# Nanobody substitutions against an IS110 family transposase

The target was the IS1111 group IS110 family transposase OrfA of Cuniculiplasma divulgatum, possibly a single domain of it.

Target sequence: MNSPVVGIDLGEKESFATYMAPDGDIREQFRFPMTGEGYREFEKRIPKETRIAFEASGSAYAVSNALKGIGYYDITVAHPKEMTWITKSKKKNDKVDSLKLAKLHLVGMIPVLDLVRVRQFDSGERFK

Starting nanobody, numbered sequentially along the chain: EVQLVESGGGLVQAGGSLRLSCVASGIDLEDEPIAWYRQPPGNERDWVATILGSRTNAADSVKGRFTVSRDNAKNTLYLQMNSLEPEDTATYYCWDPFDDIWGQGTLVTVSS

A model of the two together, with the target as the first chain:
Amino acid sequence: MNSPVVGIDLGEKESFATYMAPDGDIREQFRFPMTGEGYREFEKRIPKETRIAFEASGSAYAVSNALKGIGYYDITVAHPKEMTWITKSKKKNDKVDSLKLAKLHLVGMIPVLDLVRVRQFDSGERFK
Amino acid sequence: EVQLVESGGGLVQAGGSLRLSCVASGIDLEDEPIAWYRQPPGNERDWVATILGSRTNAADSVKGRFTVSRDNAKNTLYLQMNSLEPEDTATYYCWDPFDDIWGQGTLVTVSS
Repeated sequence: MNSPVVGIDLGEKESFATYMAPDGDIREQFRFPMTGEGYREFEKRIPKETRIAFEASGSAYAVSNALKGIGYYDITVAHPKEMTWITKSKKKNDKVDSLKLAKLHLVGMIPVLDLVRVRQFDSGERFK
Repeated sequence: EVQLVESGGGLVQAGGSLRLSCVASGIDLEDEPIAWYRQPPGNERDWVATILGSRTNAADSVKGRFTVSRDNAKNTLYLQMNSLEPEDTATYYCWDPFDDIWGQGTLVTVSS
């Protein structure tokens, strides 16, 4: 409930994370490669109870499974079209995007894409 | 310049009700996610409820008792608190996460 959050701006080879305390303080911001080594770096910085949010993308299922595999179970996947409206940003700045994801997650306003089952993941929304 | 000012706090008996206000300047509240937080004595700040556009969300601990609403004409956010209990005693804050602006807080004390 009153847990810290991390917003992740997913990239193809590298992602950017913003880790926020429950009170809104930015604790850390960092890049990590989408590799086993990168997930180890993430694990060093991000406690297991942290609530994670990222936008749905073609890699969202794989990333969600990788994070669950190393002990992160509180994962929320944001609806990408609704995120564009909320953030009012079309910038390529992954630091800003991860920060806004973290802030929205902290205040309970992530527009959730229903990924309850992998079979319910809409392939047509593969986030072109 | 964004500014948020809370008011309406005070002493109320258990079972009572209180309405808090958060008046905003420098932003249109309709366009931003704005949240209520509270800090009980000796504890950390806890999320209470948020409004964004027409959507609202509230912490499980206050659902059914607390309602967030907004008056766009007055650019004011409200927190209606019903069925108050001593555990609701806290300083209540509103927060604009996108501008990272907190109000000064308003103290609510619920007595037995």

All structures and binding changes described here came from computer predictions, and none was measured in the lab.

## Mutant 1: P33L, T50F, L52V

The starting nanobody was the first template. Its P33 (CDR1) contacted target L104. In CDR2, L52 met target I86 and M109, while T50 lay against V107 and M109 and hydrogen-bonded to the V107 backbone.

Predicted binding was greatly reduced, with no reliable pose. Phenylalanine, bulky and lacking a hydroxyl, may have fitted poorly at 50.

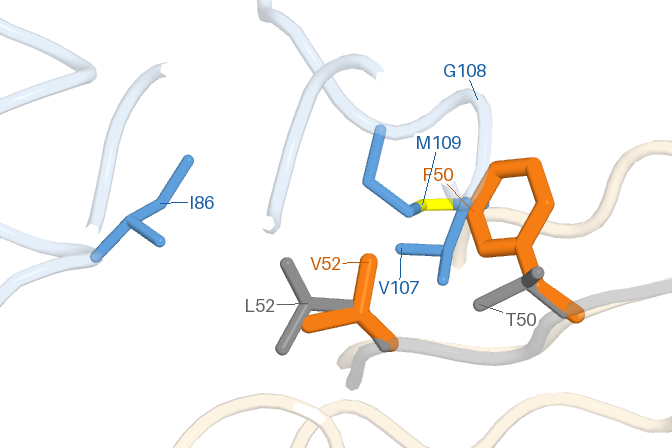
T50F and L52V overlaid on the earlier pose near I86, V107 and M109, with old side chains gray, new ones orange and target residues blue. In every panel, a dashed line is a polar contact in that particular model; the description keeps to bonds found in a majority of the models.

## Mutant 2: A35G, N57H, P97G, D100E

Binder A35 touched target V107, and N57 hydrogen-bonded to the G108 backbone. In CDR3, P97 rested against target K103 and V107, while D100 grazed K103.

Computed binding fell steeply, and the pose was uncertain. The glycines probably removed nonpolar surface from V107 and added flexibility.

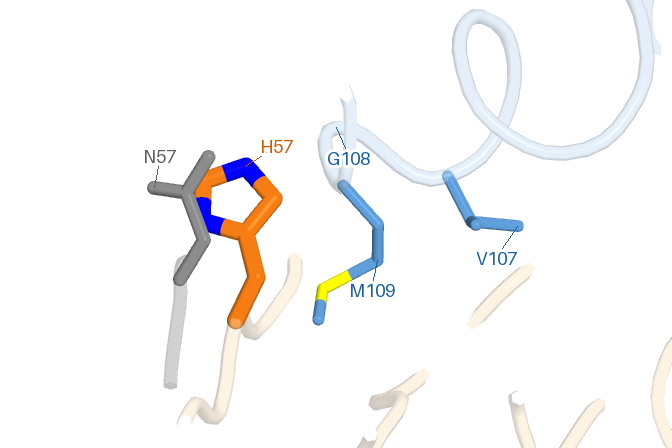
N57H near target V107, G108 and M109.

## Mutant 3: T50L, T56Y, N57S, P97D

Binder T50 and N57 hydrogen-bonded to the target backbone, T56 brushed target M109, and P97 covered V107.

The predicted effect was strongly negative, leaving no dependable pose. Leucine could not replace threonine's hydrogen bond, and aspartate may have been too polar beside V107.

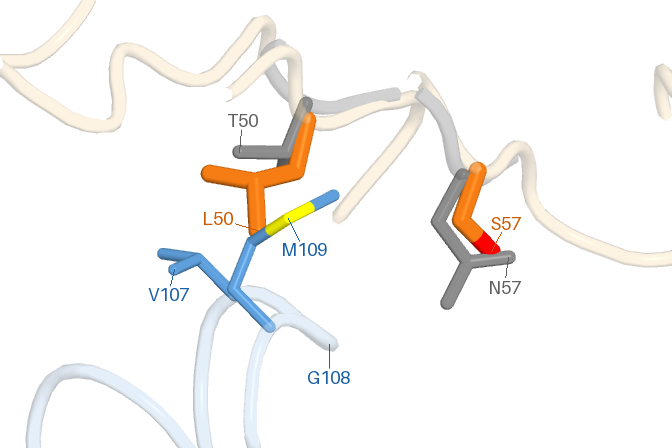
T50L and N57S overlaid on the earlier pose near target V107, G108 and M109.

## Mutant 4: T50V, T56S, D100G

Binder T50 bonded to the backbone of target V107; T56 and D100 only skimmed M109 and K103, respectively.

This mutant badly underperformed in silico and could not be placed reliably. Valine has threonine's shape without its hydroxyl, which suggested that the hydrogen bond mattered, though the other substitutions may have contributed.

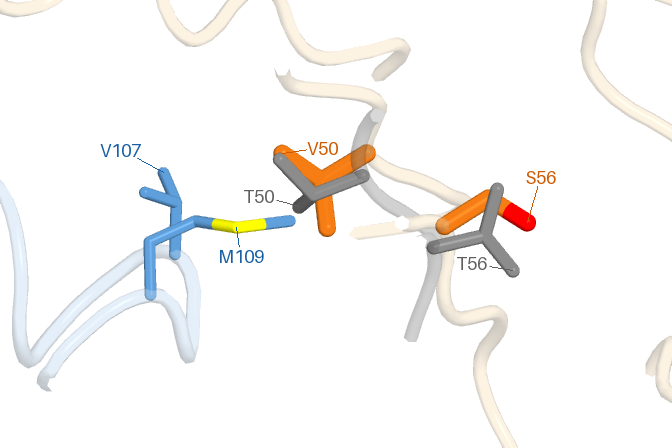
T50V and T56S near target V107 and M109.

## Mutant 5: G53R, N57K, F98L

Binder G53 (CDR2) had no lasting contact, N57 bonded to target G108, and F98 (CDR3) lay among target I86, K100, K103 and L104.

Predicted binding improved, and this mutant became the template. K57 kept the backbone bond and also lay along G108 and M109. L98 exchanged K103 for T87, and R53 grazed target W85. Binder W47 and R55 lost their hydrogen bonds to the target backbone. Added packing may have compensated, but no single substitution could be credited.

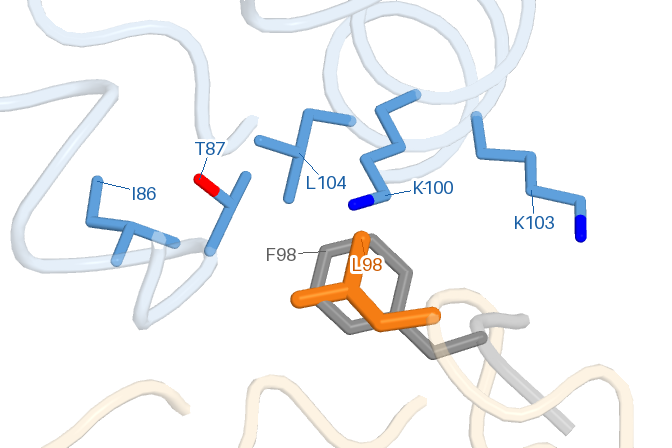
F98L among target I86, T87, K100, K103 and L104.

## Mutant 6: P33L, T50A, I51F, L52N

Binder P33 touched target L104, T50 bonded to V107, I51 (CDR2) skimmed M109, and L52 met I86 and M109.

Computed binding went down sharply. L33 moved to V107 and M109, N52 traded I86 for W85, and A50 kept its packing without the hydrogen bond. Losing that bond and the contacts with I86 and L104 probably outweighed gains elsewhere.

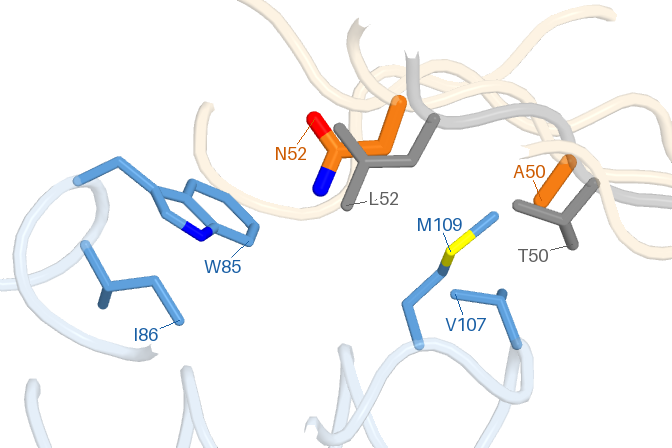
T50A and L52N near target W85, I86, V107 and M109.

## Mutant 7: E32Q, P33A, I51M, D100T

Binder E32 (CDR1) formed a salt bridge with target K88, and P33 touched L104. I51 and D100 lightly met M109 and K103, respectively.

The predicted effect was large and negative. The salt bridge vanished, A33 hardly reached L104, and binder K57 lost its bond to G108. Alanine was probably too small for this hydrophobic patch.

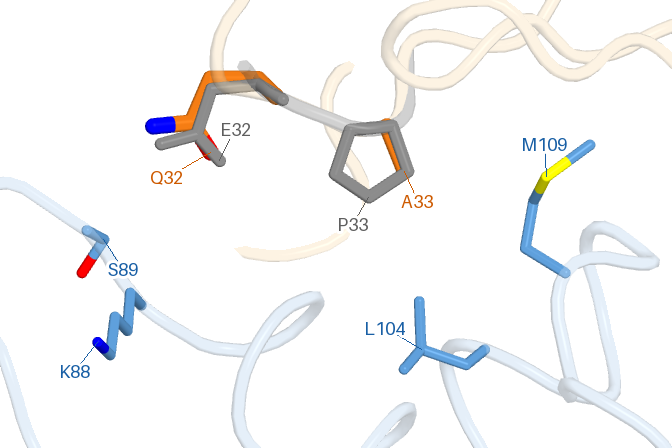
P33A and E32Q near target K88, S89, L104 and M109.

## Mutant 8: P33V, A35P, T50D, L98G

Binder P33 and L98 contacted target L104, with L98 also reaching I86, T87 and K100. A35 and T50 flanked V107.

Predicted binding dropped heavily, and no trustworthy pose emerged. Glycine presumably left a cavity, aspartate brought charge to a nonpolar surface, and proline may have disturbed the strand at 35.

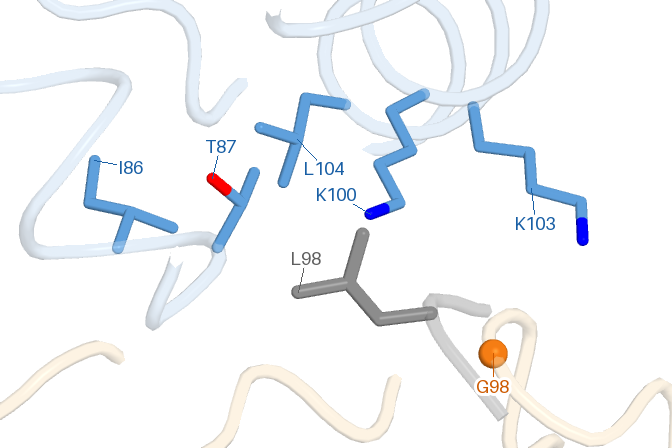
L98G overlaid on the earlier pose near target I86, T87, K100 and L104.

## Mutant 9: E32Y, I51Y, W95Y, P97Y

Binder E32 paired with target K88, and I51 brushed M109. W95 (CDR3) lay against L106 and V107, and P97 against K103 and V107.

The mutant underperformed by a wide margin in silico, with an uncertain pose. Tyrosine may have crowded position 97 while covering less surface than tryptophan at 95.

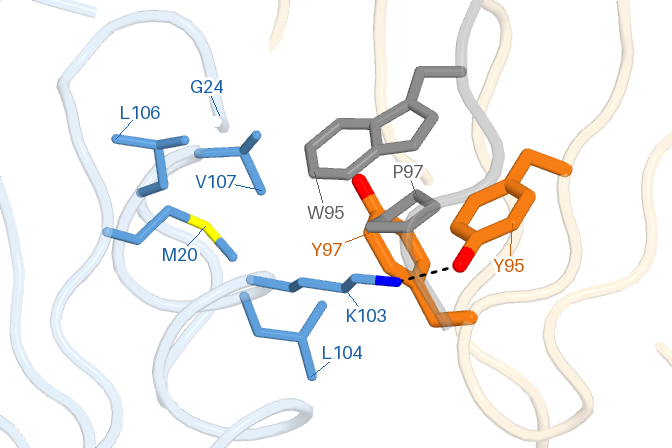
P97Y and W95Y near target K103, L104, L106 and V107.

## Mutant 10: E32D, P33V, D100E

Binder E32 paired with target K88, P33 met L104, and D100 grazed K103.

Predicted binding was reduced. D32 switched its salt bridge to target K90, V33 touched both L104 and M109, and the longer E100 formed a salt bridge with K103. These favorable-looking contacts did not explain the decline.

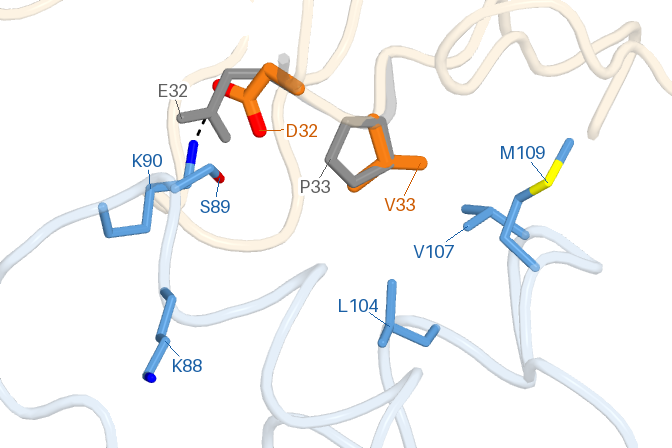
P33V and E32D near target K88, K90, L104 and M109.

## Mutant 11: P33R, I51M, K57N

Binder P33 contacted target L104, I51 skimmed M109, and K57 lay along G108 and M109.

Computed binding fell far below the template's, without a reliable pose. Asparagine had been tolerated at 57 in the starting design, so the long, charged arginine beside L104 was a likelier cause.

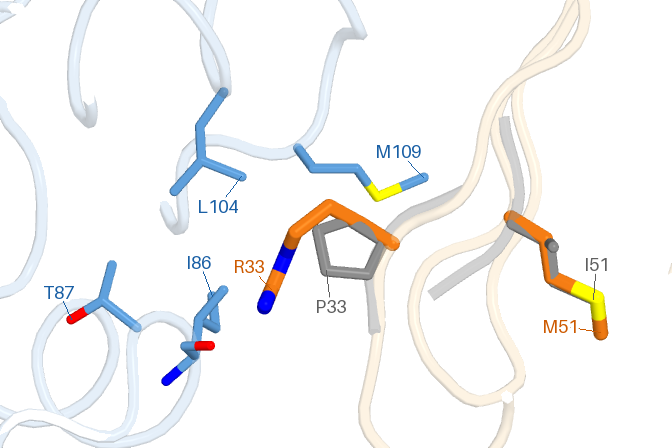
P33R and I51M overlaid on the earlier pose near target I86, L104 and M109.

## Mutant 12: R53I, T56Y, P97D

Binder R53 and T56 lightly touched target W85 and M109, respectively. P97 rested on K103 and V107, with a backbone hydrogen bond to K103.

The predicted effect was strongly negative, and the pose was unresolved. As in mutant 3, burying aspartate against V107 may have been costly, although T56Y was present both times.

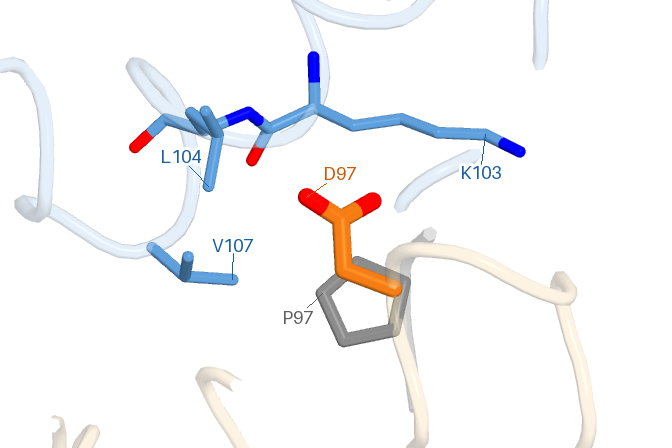
P97D overlaid on the earlier pose near target K103, L104 and V107.

## Mutant 13: T50I, P97Y, L98F

Binder T50 and P97 both contacted target V107, while L98 met I86, T87, K100 and L104.

Predicted binding was much reduced. The pose shifted: Y97 gained a hydrogen bond to the K103 backbone, but binder A35, W47 and I50 all left V107, and F98 lost I86 and T87. Extra bulk at 50 and 97 probably pushed the surfaces out of register.

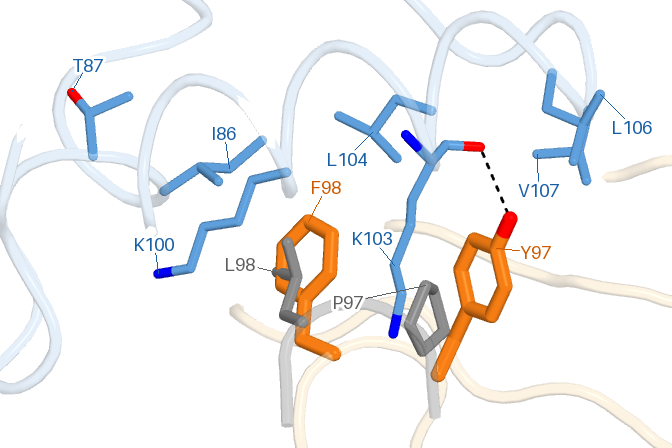
L98F and P97Y near target I86, K100, K103, L104 and V107.

## Mutant 14: D31N, E32Q, P97F

Binder D31 (CDR1) had no steady partner in this template, E32 paired with target K88, and P97 touched K103 and V107.

Computed binding went down substantially. Q32 lost the salt bridge, and N31 only grazed W85. F97 additionally reached L104, but binder W95 lost target L106 and V107, suggesting that the new ring displaced its neighbor.

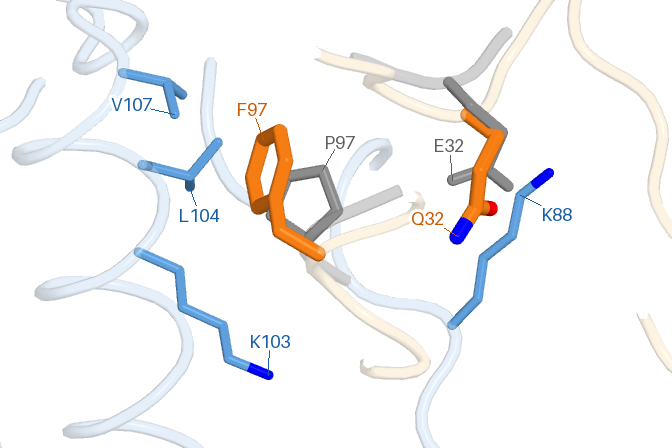
P97F and E32Q near target K88, K103, L104 and V107.

## Mutant 15: K57T, W95F, L98D

Binder K57 contacted target G108 and M109, W95 covered L106 and V107, and L98 met I86, T87, K100 and L104.

This mutant greatly underperformed in silico. The pose moved, though T57 preserved lysine's contacts. F95 lost L106, and D98 gave up its packing while forming a salt bridge with K100. The charge pair apparently could not replace hydrophobic contact.

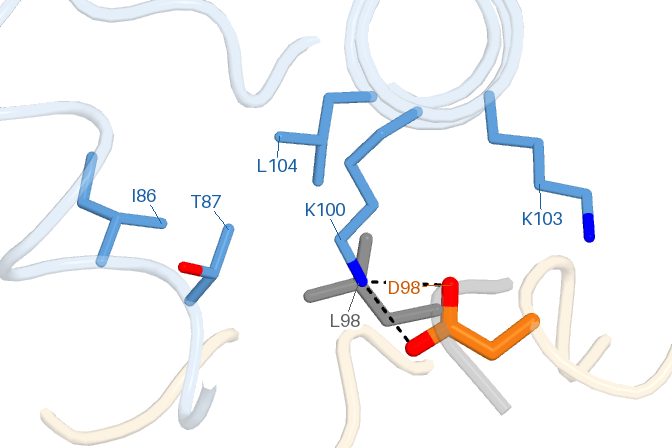
L98D near target I86, T87, K100, K103 and L104.

## Mutant 16: T50A, K57H, P97S, L98F

Binder T50 and K57 bonded to the target backbone at V107 and G108, respectively. P97 covered V107, and L98 met I86 and L104.

Predicted binding declined steeply. Both hydrogen bonds disappeared, and S97 retained only its backbone bond to K103. F98 stayed well packed, so thinner coverage of V107 and M109 was the likelier problem.

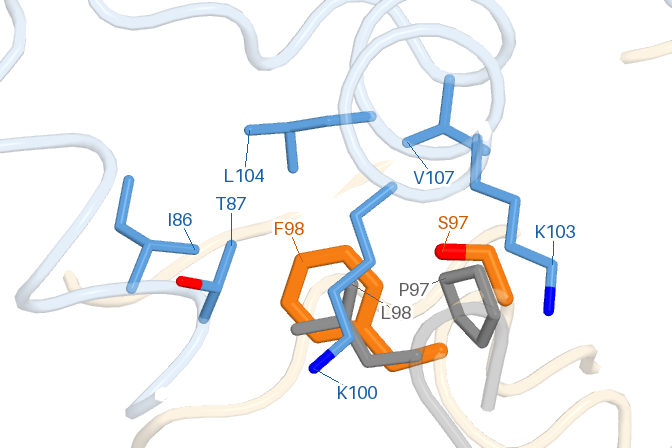
L98F and P97S near target I86, K100, K103, L104 and V107.

## Mutant 17: P33V, L52F, P97V, D99N

Binder P33 touched target L104, L52 met I86 and M109, and P97 lay against K103 and V107. D99 (CDR3) had no stable contact.

Computed binding went up, making this the new template. V33 spanned I86, L104 and M109, F52 kept I86, and V97 preserved proline's contacts; N99 remained free. Binder L98 lost I86, but D31 bonded to target K88, Y37 bonded to the P22 backbone, and W95 reached K103. The compact valines probably suited the nonpolar surface, although P33V had also appeared in mutants 8 and 10 and could not be credited alone.

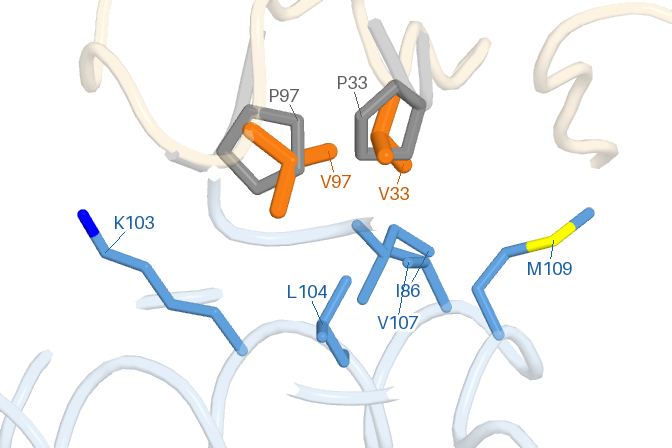
P97V and P33V near target I86, K103, L104, V107 and M109.

## Mutant 18: D31Q, T50K, R55G, L98S

Binder D31 bonded through its backbone to target K88, and T50 bonded to V107. R55 (CDR2) brushed M109, and L98 met T87, K100 and L104.

The predicted effect was severely negative, with no credible pose. Lysine at 50 and serine at 98 probably both mismatched their largely nonpolar surroundings.

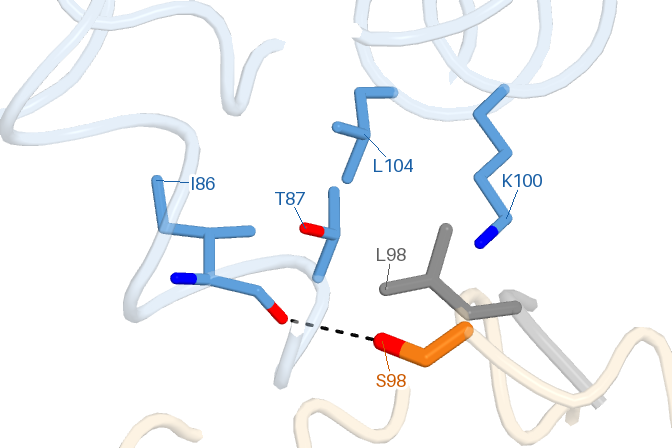
L98S near target I86, T87, K100 and L104.

## Mutant 19: D28S, E32K, K57A, L98F

Binder D28 (CDR1) had no regular partner, E32 paired with target K88, K57 touched M109, and L98 met T87, K100 and L104.

Predicted binding was essentially unchanged, so the template stayed. F98 reproduced leucine's contacts, A57 touched G108, and K32 lost the salt bridge. Binder D46 gained contacts with target M1 and N2. Either these compensated, or the salt bridge and K57 contributed little.

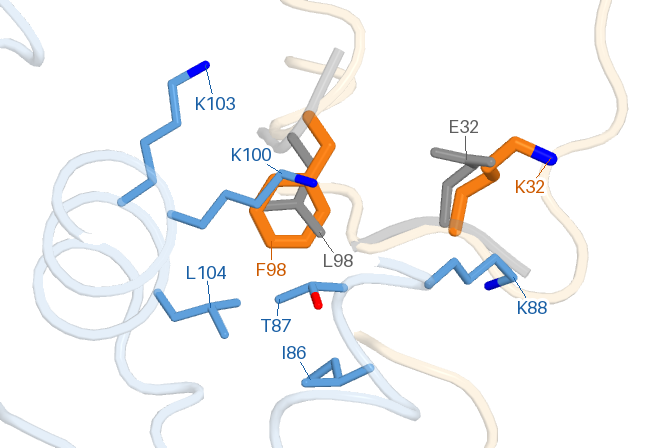
L98F and E32K near target T87, K88, K100 and L104.

## What the predictions favored

Mutant 17 was the best design overall, with a confidently modelled interface and far better predicted binding than the start. It carried P33V, L52F, G53R, N57K, P97V, F98L and D99N.

Final nanobody: EVQLVESGGGLVQAGGSLRLSCVASGIDLEDEVIAWYRQPPGNERDWVATIFRSRTKAADSVKGRFTVSRDNAKNTLYLQMNSLEPEDTATYYCWDVLNDIWGQGTLVTVSS

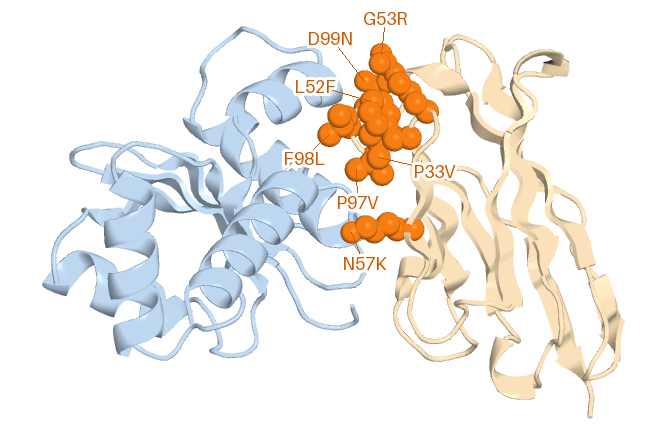
The final complex, with the target pale blue, the binder pale orange and side chains that differ from the start as orange spheres.

The predictions favored close, nonpolar coverage of target I86, L104, V107 and M109. Binder A35, W47, T50, W95 and V97 surrounded V107. Threonine at 50 supplied both a compact shape and a hydrogen bond to the target backbone, and every mutant replacing it fared far worse. Binder positions 33 and 97 suited valine or proline, 52 and 98 suited leucine or phenylalanine, and 95 did best as tryptophan.

Polar contacts lay around the rim: binder D31 and E32 met target K88, while framework Y37 and R45 engaged P22, D23 and D25. Binder positions 32 and 57 appeared more forgiving than the center.

The predictions argued against replacing T50, putting charged or very small residues at binder positions 33, 97 or 98, placing aromatics at 97, and trading hydrophobic packing for a salt bridge. Because every mutant combined substitutions, these preferences remained inferences.